Client: The target is the cyanophage baseplate Pam3 plug gp18 domain-containing protein from Dibbivirus, possibly just one domain of it: MIFFELEPGLTDQTIHETLDGVPVTLRFIWNERFQYWTMSIYDRQQAPIIVGIKLVRDYKLIGRYNLSELAGDFVFYRVSGGSEEATADSLGNDFELVYLSKEEADVI

The starting design is a 67-residue minibinder: RRYVVTPDITPLPGGRFLVRVRARERDAPDPAPVGEEVIVAPFDELPPRYQRKVRIMLRLERLFPLQ

Where does it sit?

Consultant: The binder's first strand pairs with the target's, making backbone hydrogen bonds to Met1, Phe3 and Glu5. Its second strand and a loop reach the target's His16 and Glu17, while its helix and tail cover Phe3, Tyr77 and neighboring residues. All structures and outcomes here are computed predictions, with no laboratory measurement behind them.

Client: With that design as the reference, what about R24Y? The binder's Arg24 lies against the target's His16 and forms a salt bridge with Glu17.

Consultant: Computed binding is essentially unchanged, so the reference stays. Tyr24 touches both residues and hydrogen bonds to the target's Glu17 and Thr18, which may compensate for the lost charge pair.

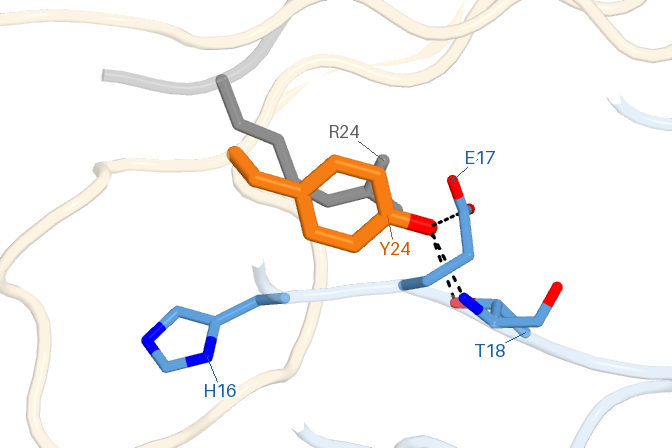
R24Y beside the target's His16, Glu17 and Thr18, with the old side chain gray, the new one orange and target residues blue. Only one of the repeated predictions is pictured each time, with dashes for its possible hydrogen bonds; the discussion ignores those that don't recur across predictions.

Client: And D8E with R24A? Besides changing Arg24, this replaces Asp8, which touches the target's Ile2 and hydrogen bonds to the Met1 backbone.

Consultant: The calculation disfavors this candidate. Glu8 keeps the Ile2 contact but loses the hydrogen bond, and Ala24 makes no lasting contact, though the binder's Arg22 now pairs with Glu17. Either loss could contribute.

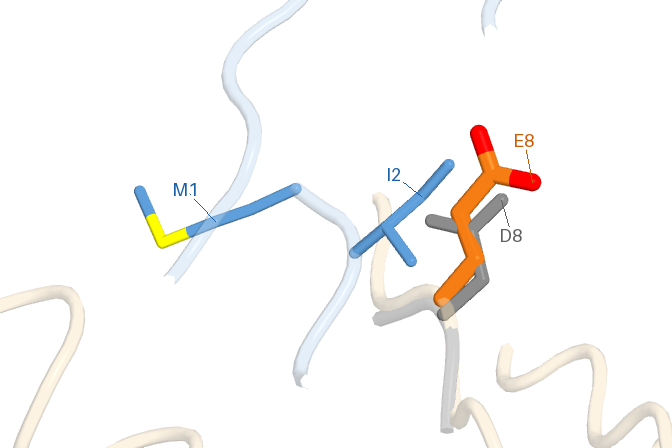
D8E with the target's Met1 and Ile2.

Client: What of V5T with I9A? Val5 rests on the target's Glu5 and pairs with its backbone. Ile9 pairs with the Met1 backbone and leans on Phe3.

Consultant: It comes out far behind in the prediction, with no reliable bound structure. Alanine may leave too little hydrophobic surface against Phe3, but this pair cannot separate the two substitutions.

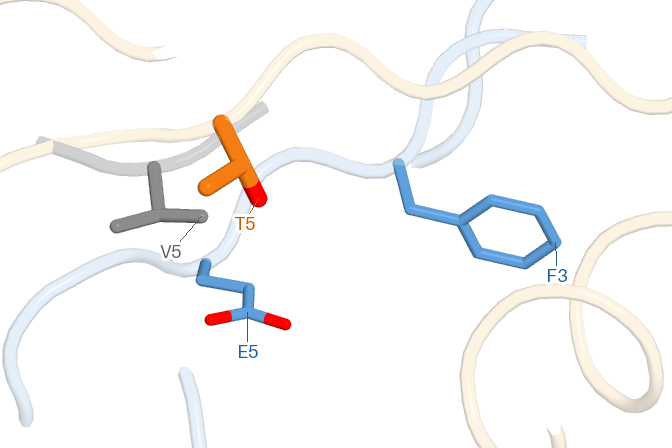
V5T laid onto the earlier design's pose, with the target's Phe3 and Glu5.

Client: How about T6R with I56Y? Thr6 contacts the target's Phe4 and hydrogen bonds to Glu17, while Ile56 sits against Phe3 and Tyr77.

Consultant: Computed binding goes down sharply, and the binder's placement becomes uncertain. Both new side chains are larger, so crowding at either position is plausible.

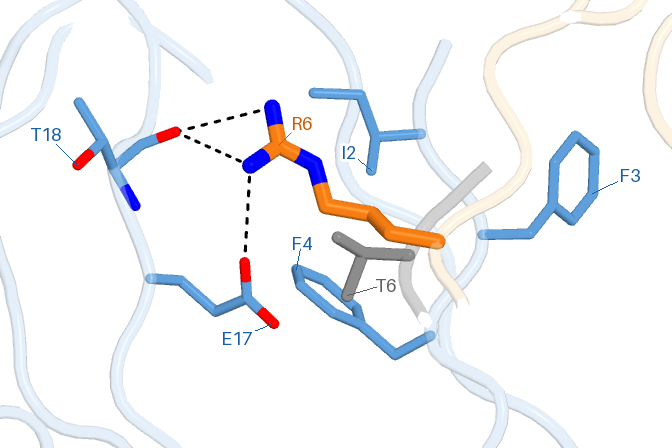
T6R with the target's Ile2, Phe3, Phe4, Glu17 and Thr18.

Client: In the tail, Phe64 contacts the target's Asp58, Tyr59, Val75 and Ile108, and Leu66 touches Val107. What do F64M and L66H do?

Consultant: The prediction hardly moves, and neither is kept. Met64 retains only Ile108, while His66 still meets Val107. Shedding those contacts at no evident cost suggests that the tail is tolerant.

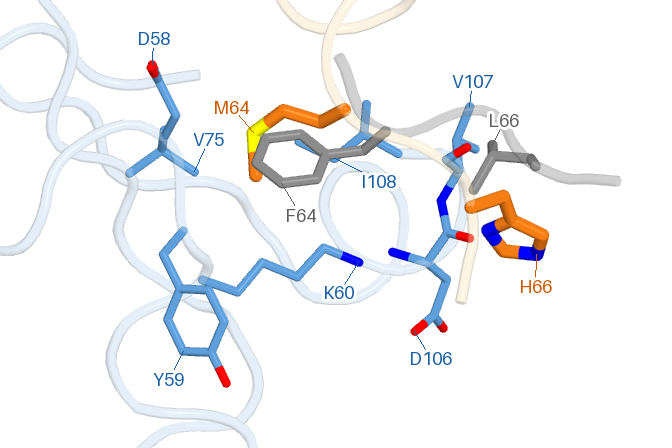
F64M and L66H with the target's Asp58, Tyr59, Lys60, Val75, Asp106, Val107 and Ile108.

Client: And M57W? The binder's Met57 lies against the target's Met1 and Phe3.

Consultant: That is a poorer predicted binder. Trp57 keeps Met1 and reaches Glu104, but loses Phe3. The rigid indole probably fits this hydrophobic patch less well than a flexible methionine.

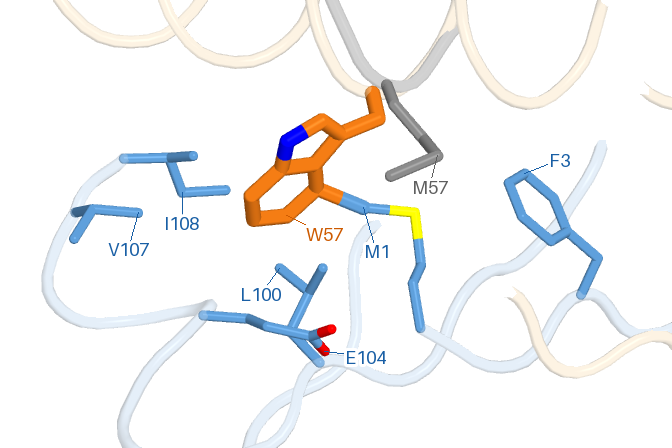
M57W with the target's Met1, Phe3, Leu100, Glu104, Val107 and Ile108.

Client: Suppose I9A is paired with R24E, changing the residue on the target's Phe3 and the salt bridge partner of Glu17.

Consultant: The pair is strongly disfavored by the calculation, which finds no dependable binding mode. Glu24 could repel Glu17. However, both candidates containing I9A lose their pose, so that substitution might be enough.

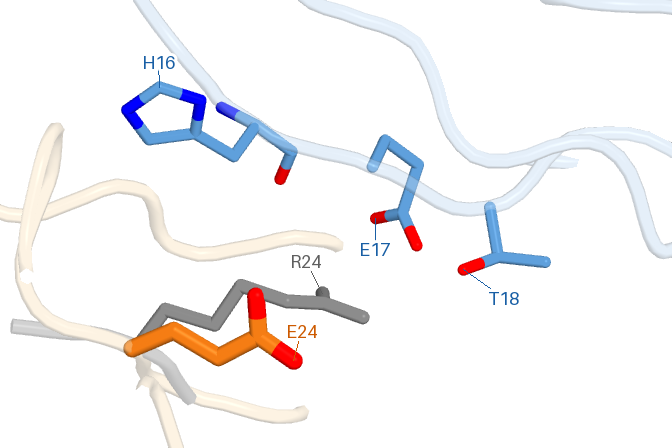
R24E laid onto the earlier design's pose, with the target's His16, Glu17 and Thr18.

Client: What about V5T alone, where valine lies alongside the target's Glu5?

Consultant: It is predicted to improve binding and becomes the reference. Thr5 keeps the backbone pairing and adds a hydrogen bond to Glu5. Threonine has valine's strand-friendly branching, plus a hydroxyl that likely suits an acidic neighbor. This also points to I9A as the liability when the two are combined.

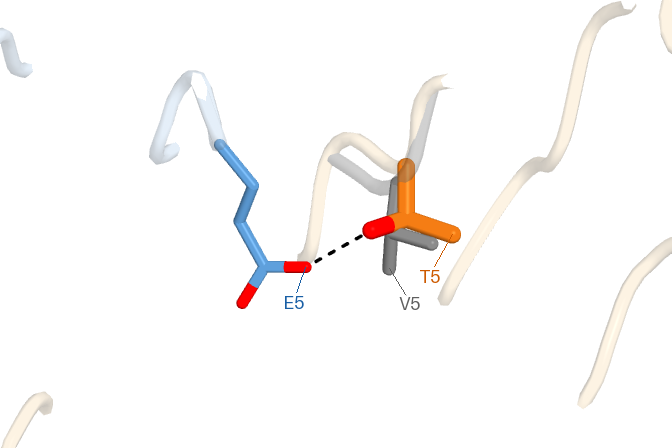
V5T with the target's Glu5.

Client: The binder's Arg49, in the helix, has no persistent contact with the target. How does R49F fare?

Consultant: Computed binding falls steeply. Phe49 makes no lasting contact either, but the binder's Thr5 loses its backbone pairing with Glu5, and Pro7 its contact with that residue. The effect looks indirect, perhaps through the binder's fold or the loss of positive charge near an acidic surface.

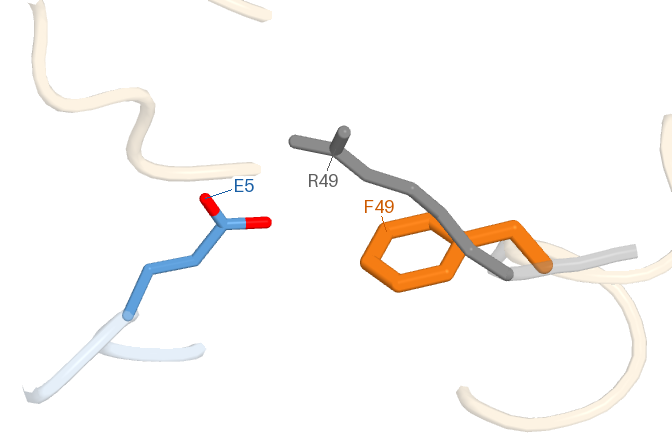
R49F with the target's Glu5.

Client: And R1S with P31T? In this reference Arg1 has no stable contact, and Pro31 touches the target's His16.

Consultant: The candidate comes out ahead in the prediction, so both substitutions carry forward. Neither new residue engages the target steadily. The binder's Asp30 takes over at His16, and Arg24 loses its Glu17 salt bridge. The loop may settle differently, but the contacts do not explain the gain or show which substitution supplies it.

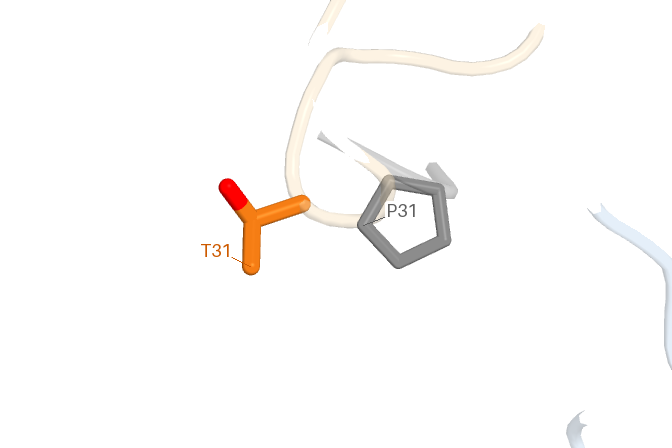
P31T, with the old binder laid onto the new pose and no target residue close enough to draw.

Client: What happens with I9W and M57F? Both original residues contact the target's Met1 and Phe3.

Consultant: This is a much poorer predicted binder, without a trustworthy pose. Two aromatic side chains may overfill the same patch. That would fit the M57W result, though neither substitution is isolated here.

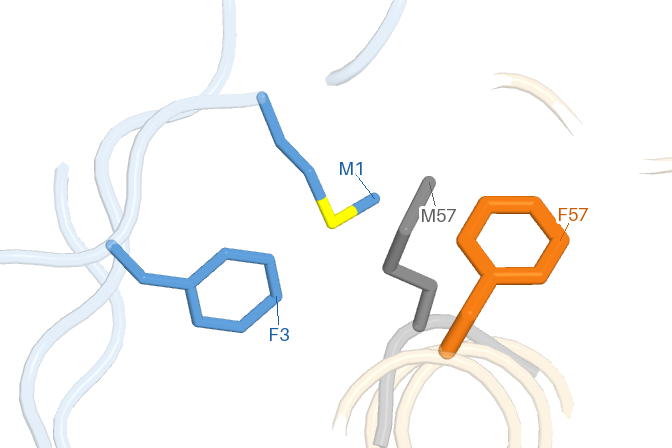
M57F with the target's Met1 and Phe3.

Client: How about R2E with P7V? Arg2 forms a salt bridge with the target's Glu7. Pro7 pairs with the Phe3 backbone and touches Phe3 and Glu5.

Consultant: The calculation has no real preference, so the reference holds. Glu2 loses the salt bridge, and Val7 keeps only the backbone pairing, while the binder's Arg24 regains Glu17. Valine generally suits a strand better than proline, so opposing effects could be cancelling.

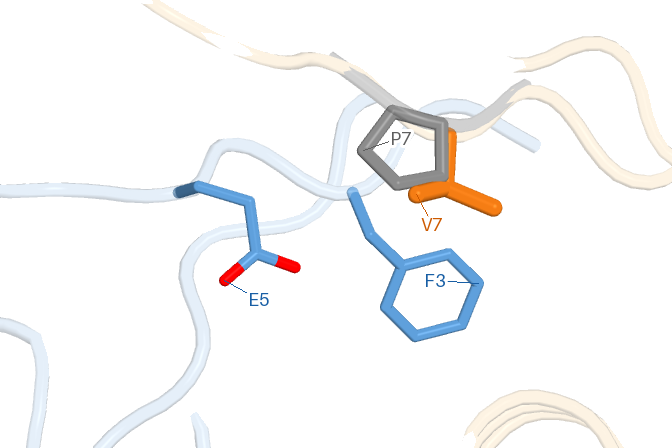
P7V with the target's Phe3 and Glu5.

Client: And L63D? Leu63, in the binder's helix, rests against the target's Asp58 and Tyr77.

Consultant: Computed binding stays about level, and the substitution is not adopted. Asp63 has no sustained contact, and the binder's Met57 loses touch with Phe3. Leu63 therefore seems to contribute little.

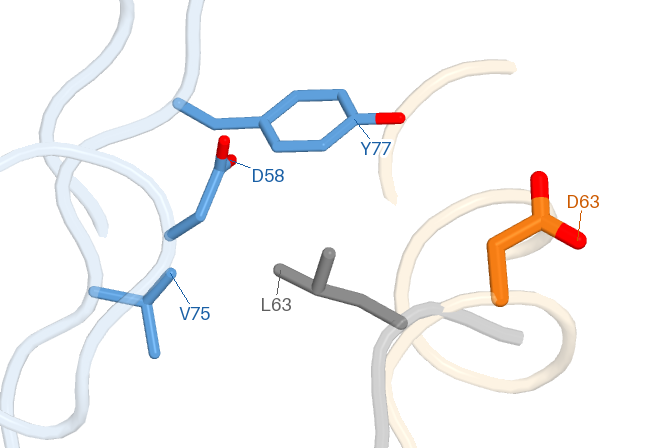
L63D with the target's Asp58, Val75 and Tyr77.

Client: What if P7V, at the proline touching Phe3 and Glu5, comes with L60I? Leu60 sits among the target's Met1, Val75, Tyr77 and Val98.

Consultant: The calculation favors this candidate, making it the reference. Val7 keeps the backbone pairing, and Ile60 keeps all four partners. Nearby, the binder's Thr6 gains Ile2, while Thr5 trades its extra hydrogen bond for packing on Glu5. Isoleucine may fit the hydrophobic patch better, or valine may help the strand once Arg2 is retained. Neither is tested alone.

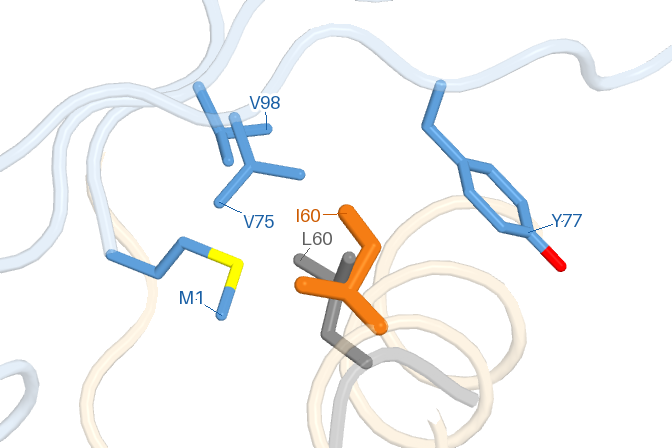
L60I with the target's Met1, Val75, Tyr77 and Val98.

Client: What about V4A with R24T? Val4 touches the target's Ile15, and Arg24 again has its salt bridge to Glu17.

Consultant: They come out roughly even in the prediction and are not kept. Ala4 still reaches Ile15, while Thr24 only grazes His16. The binder's Arg22 picks up Glu17 and may stand in for Arg24. It does that with D8E and R24A too, so this cannot guarantee an even outcome.

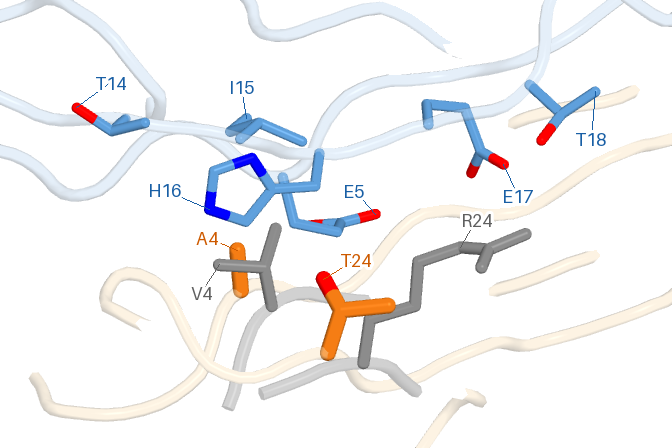
V4A and R24T with the target's Glu5, Thr14, Ile15, His16, Glu17 and Thr18.

Client: And D8L? Asp8 hydrogen bonds to the target's Met1 backbone and contacts Ile2.

Consultant: Computed binding is much the same, and the reference stands. Leu8 keeps Ile2 without the hydrogen bond. That bond appears dispensable, although hydrophobic contact may be making up for it.

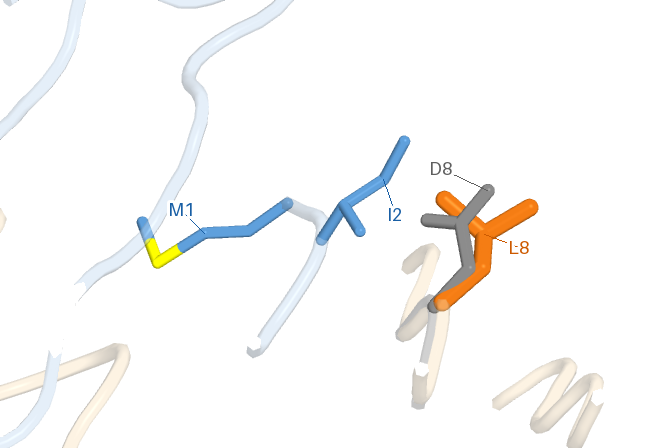
D8L with the target's Met1 and Ile2.

Client: Which design is best overall?

Consultant: The one carrying R1S, V5T, P7V, P31T and L60I. It is a far better predicted binder than the start, with a confidently modelled interface: SRYVTTVDITPLPGGRFLVRVRARERDAPDTAPVGEEVIVAPFDELPPRYQRKVRIMLRIERLFPLQ

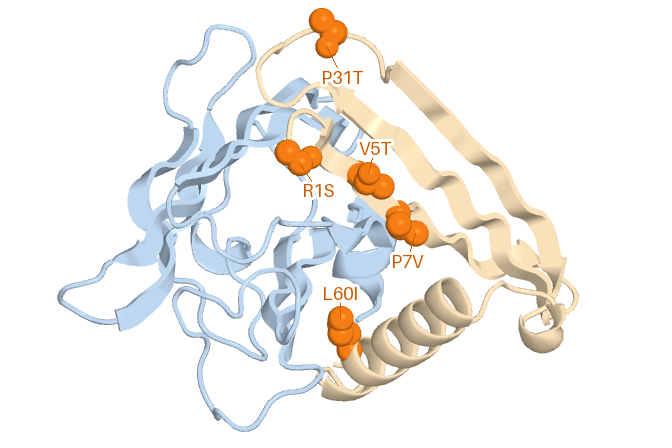
The whole final complex, with the target pale blue, the binder pale orange and side chains that differ from the start as orange spheres.

Client: So what does this target want from a binder?

Consultant: The predictions favor a strand paired with the target's Met1, Phe3 and Glu5 through binder positions 9, 7 and 5. Threonine is preferred to valine at 5, and isoleucine is worth keeping at 9. Thr6 links the target's Ile2, Phe4 and Glu17.

Beside that strand, they favor medium-sized, nonaromatic hydrophobic side chains, with Ile56, Met57 and Ile60 together covering the target's Met1, Phe3, Val75, Tyr77 and Val98. Around the edge, the binder's Arg24, Arg26, Arg52 and Lys53 meet the target's glutamates, though position 24 tolerates some uncharged replacements. Positions 4, 8, 63, 64 and 66 also have some latitude.

The calculation argues against tryptophan at 57, phenylalanine in place of Arg49 and, by inference, alanine at 9. Larger side chains at 6, 9 and 56 also look risky, though that evidence comes only from paired substitutions.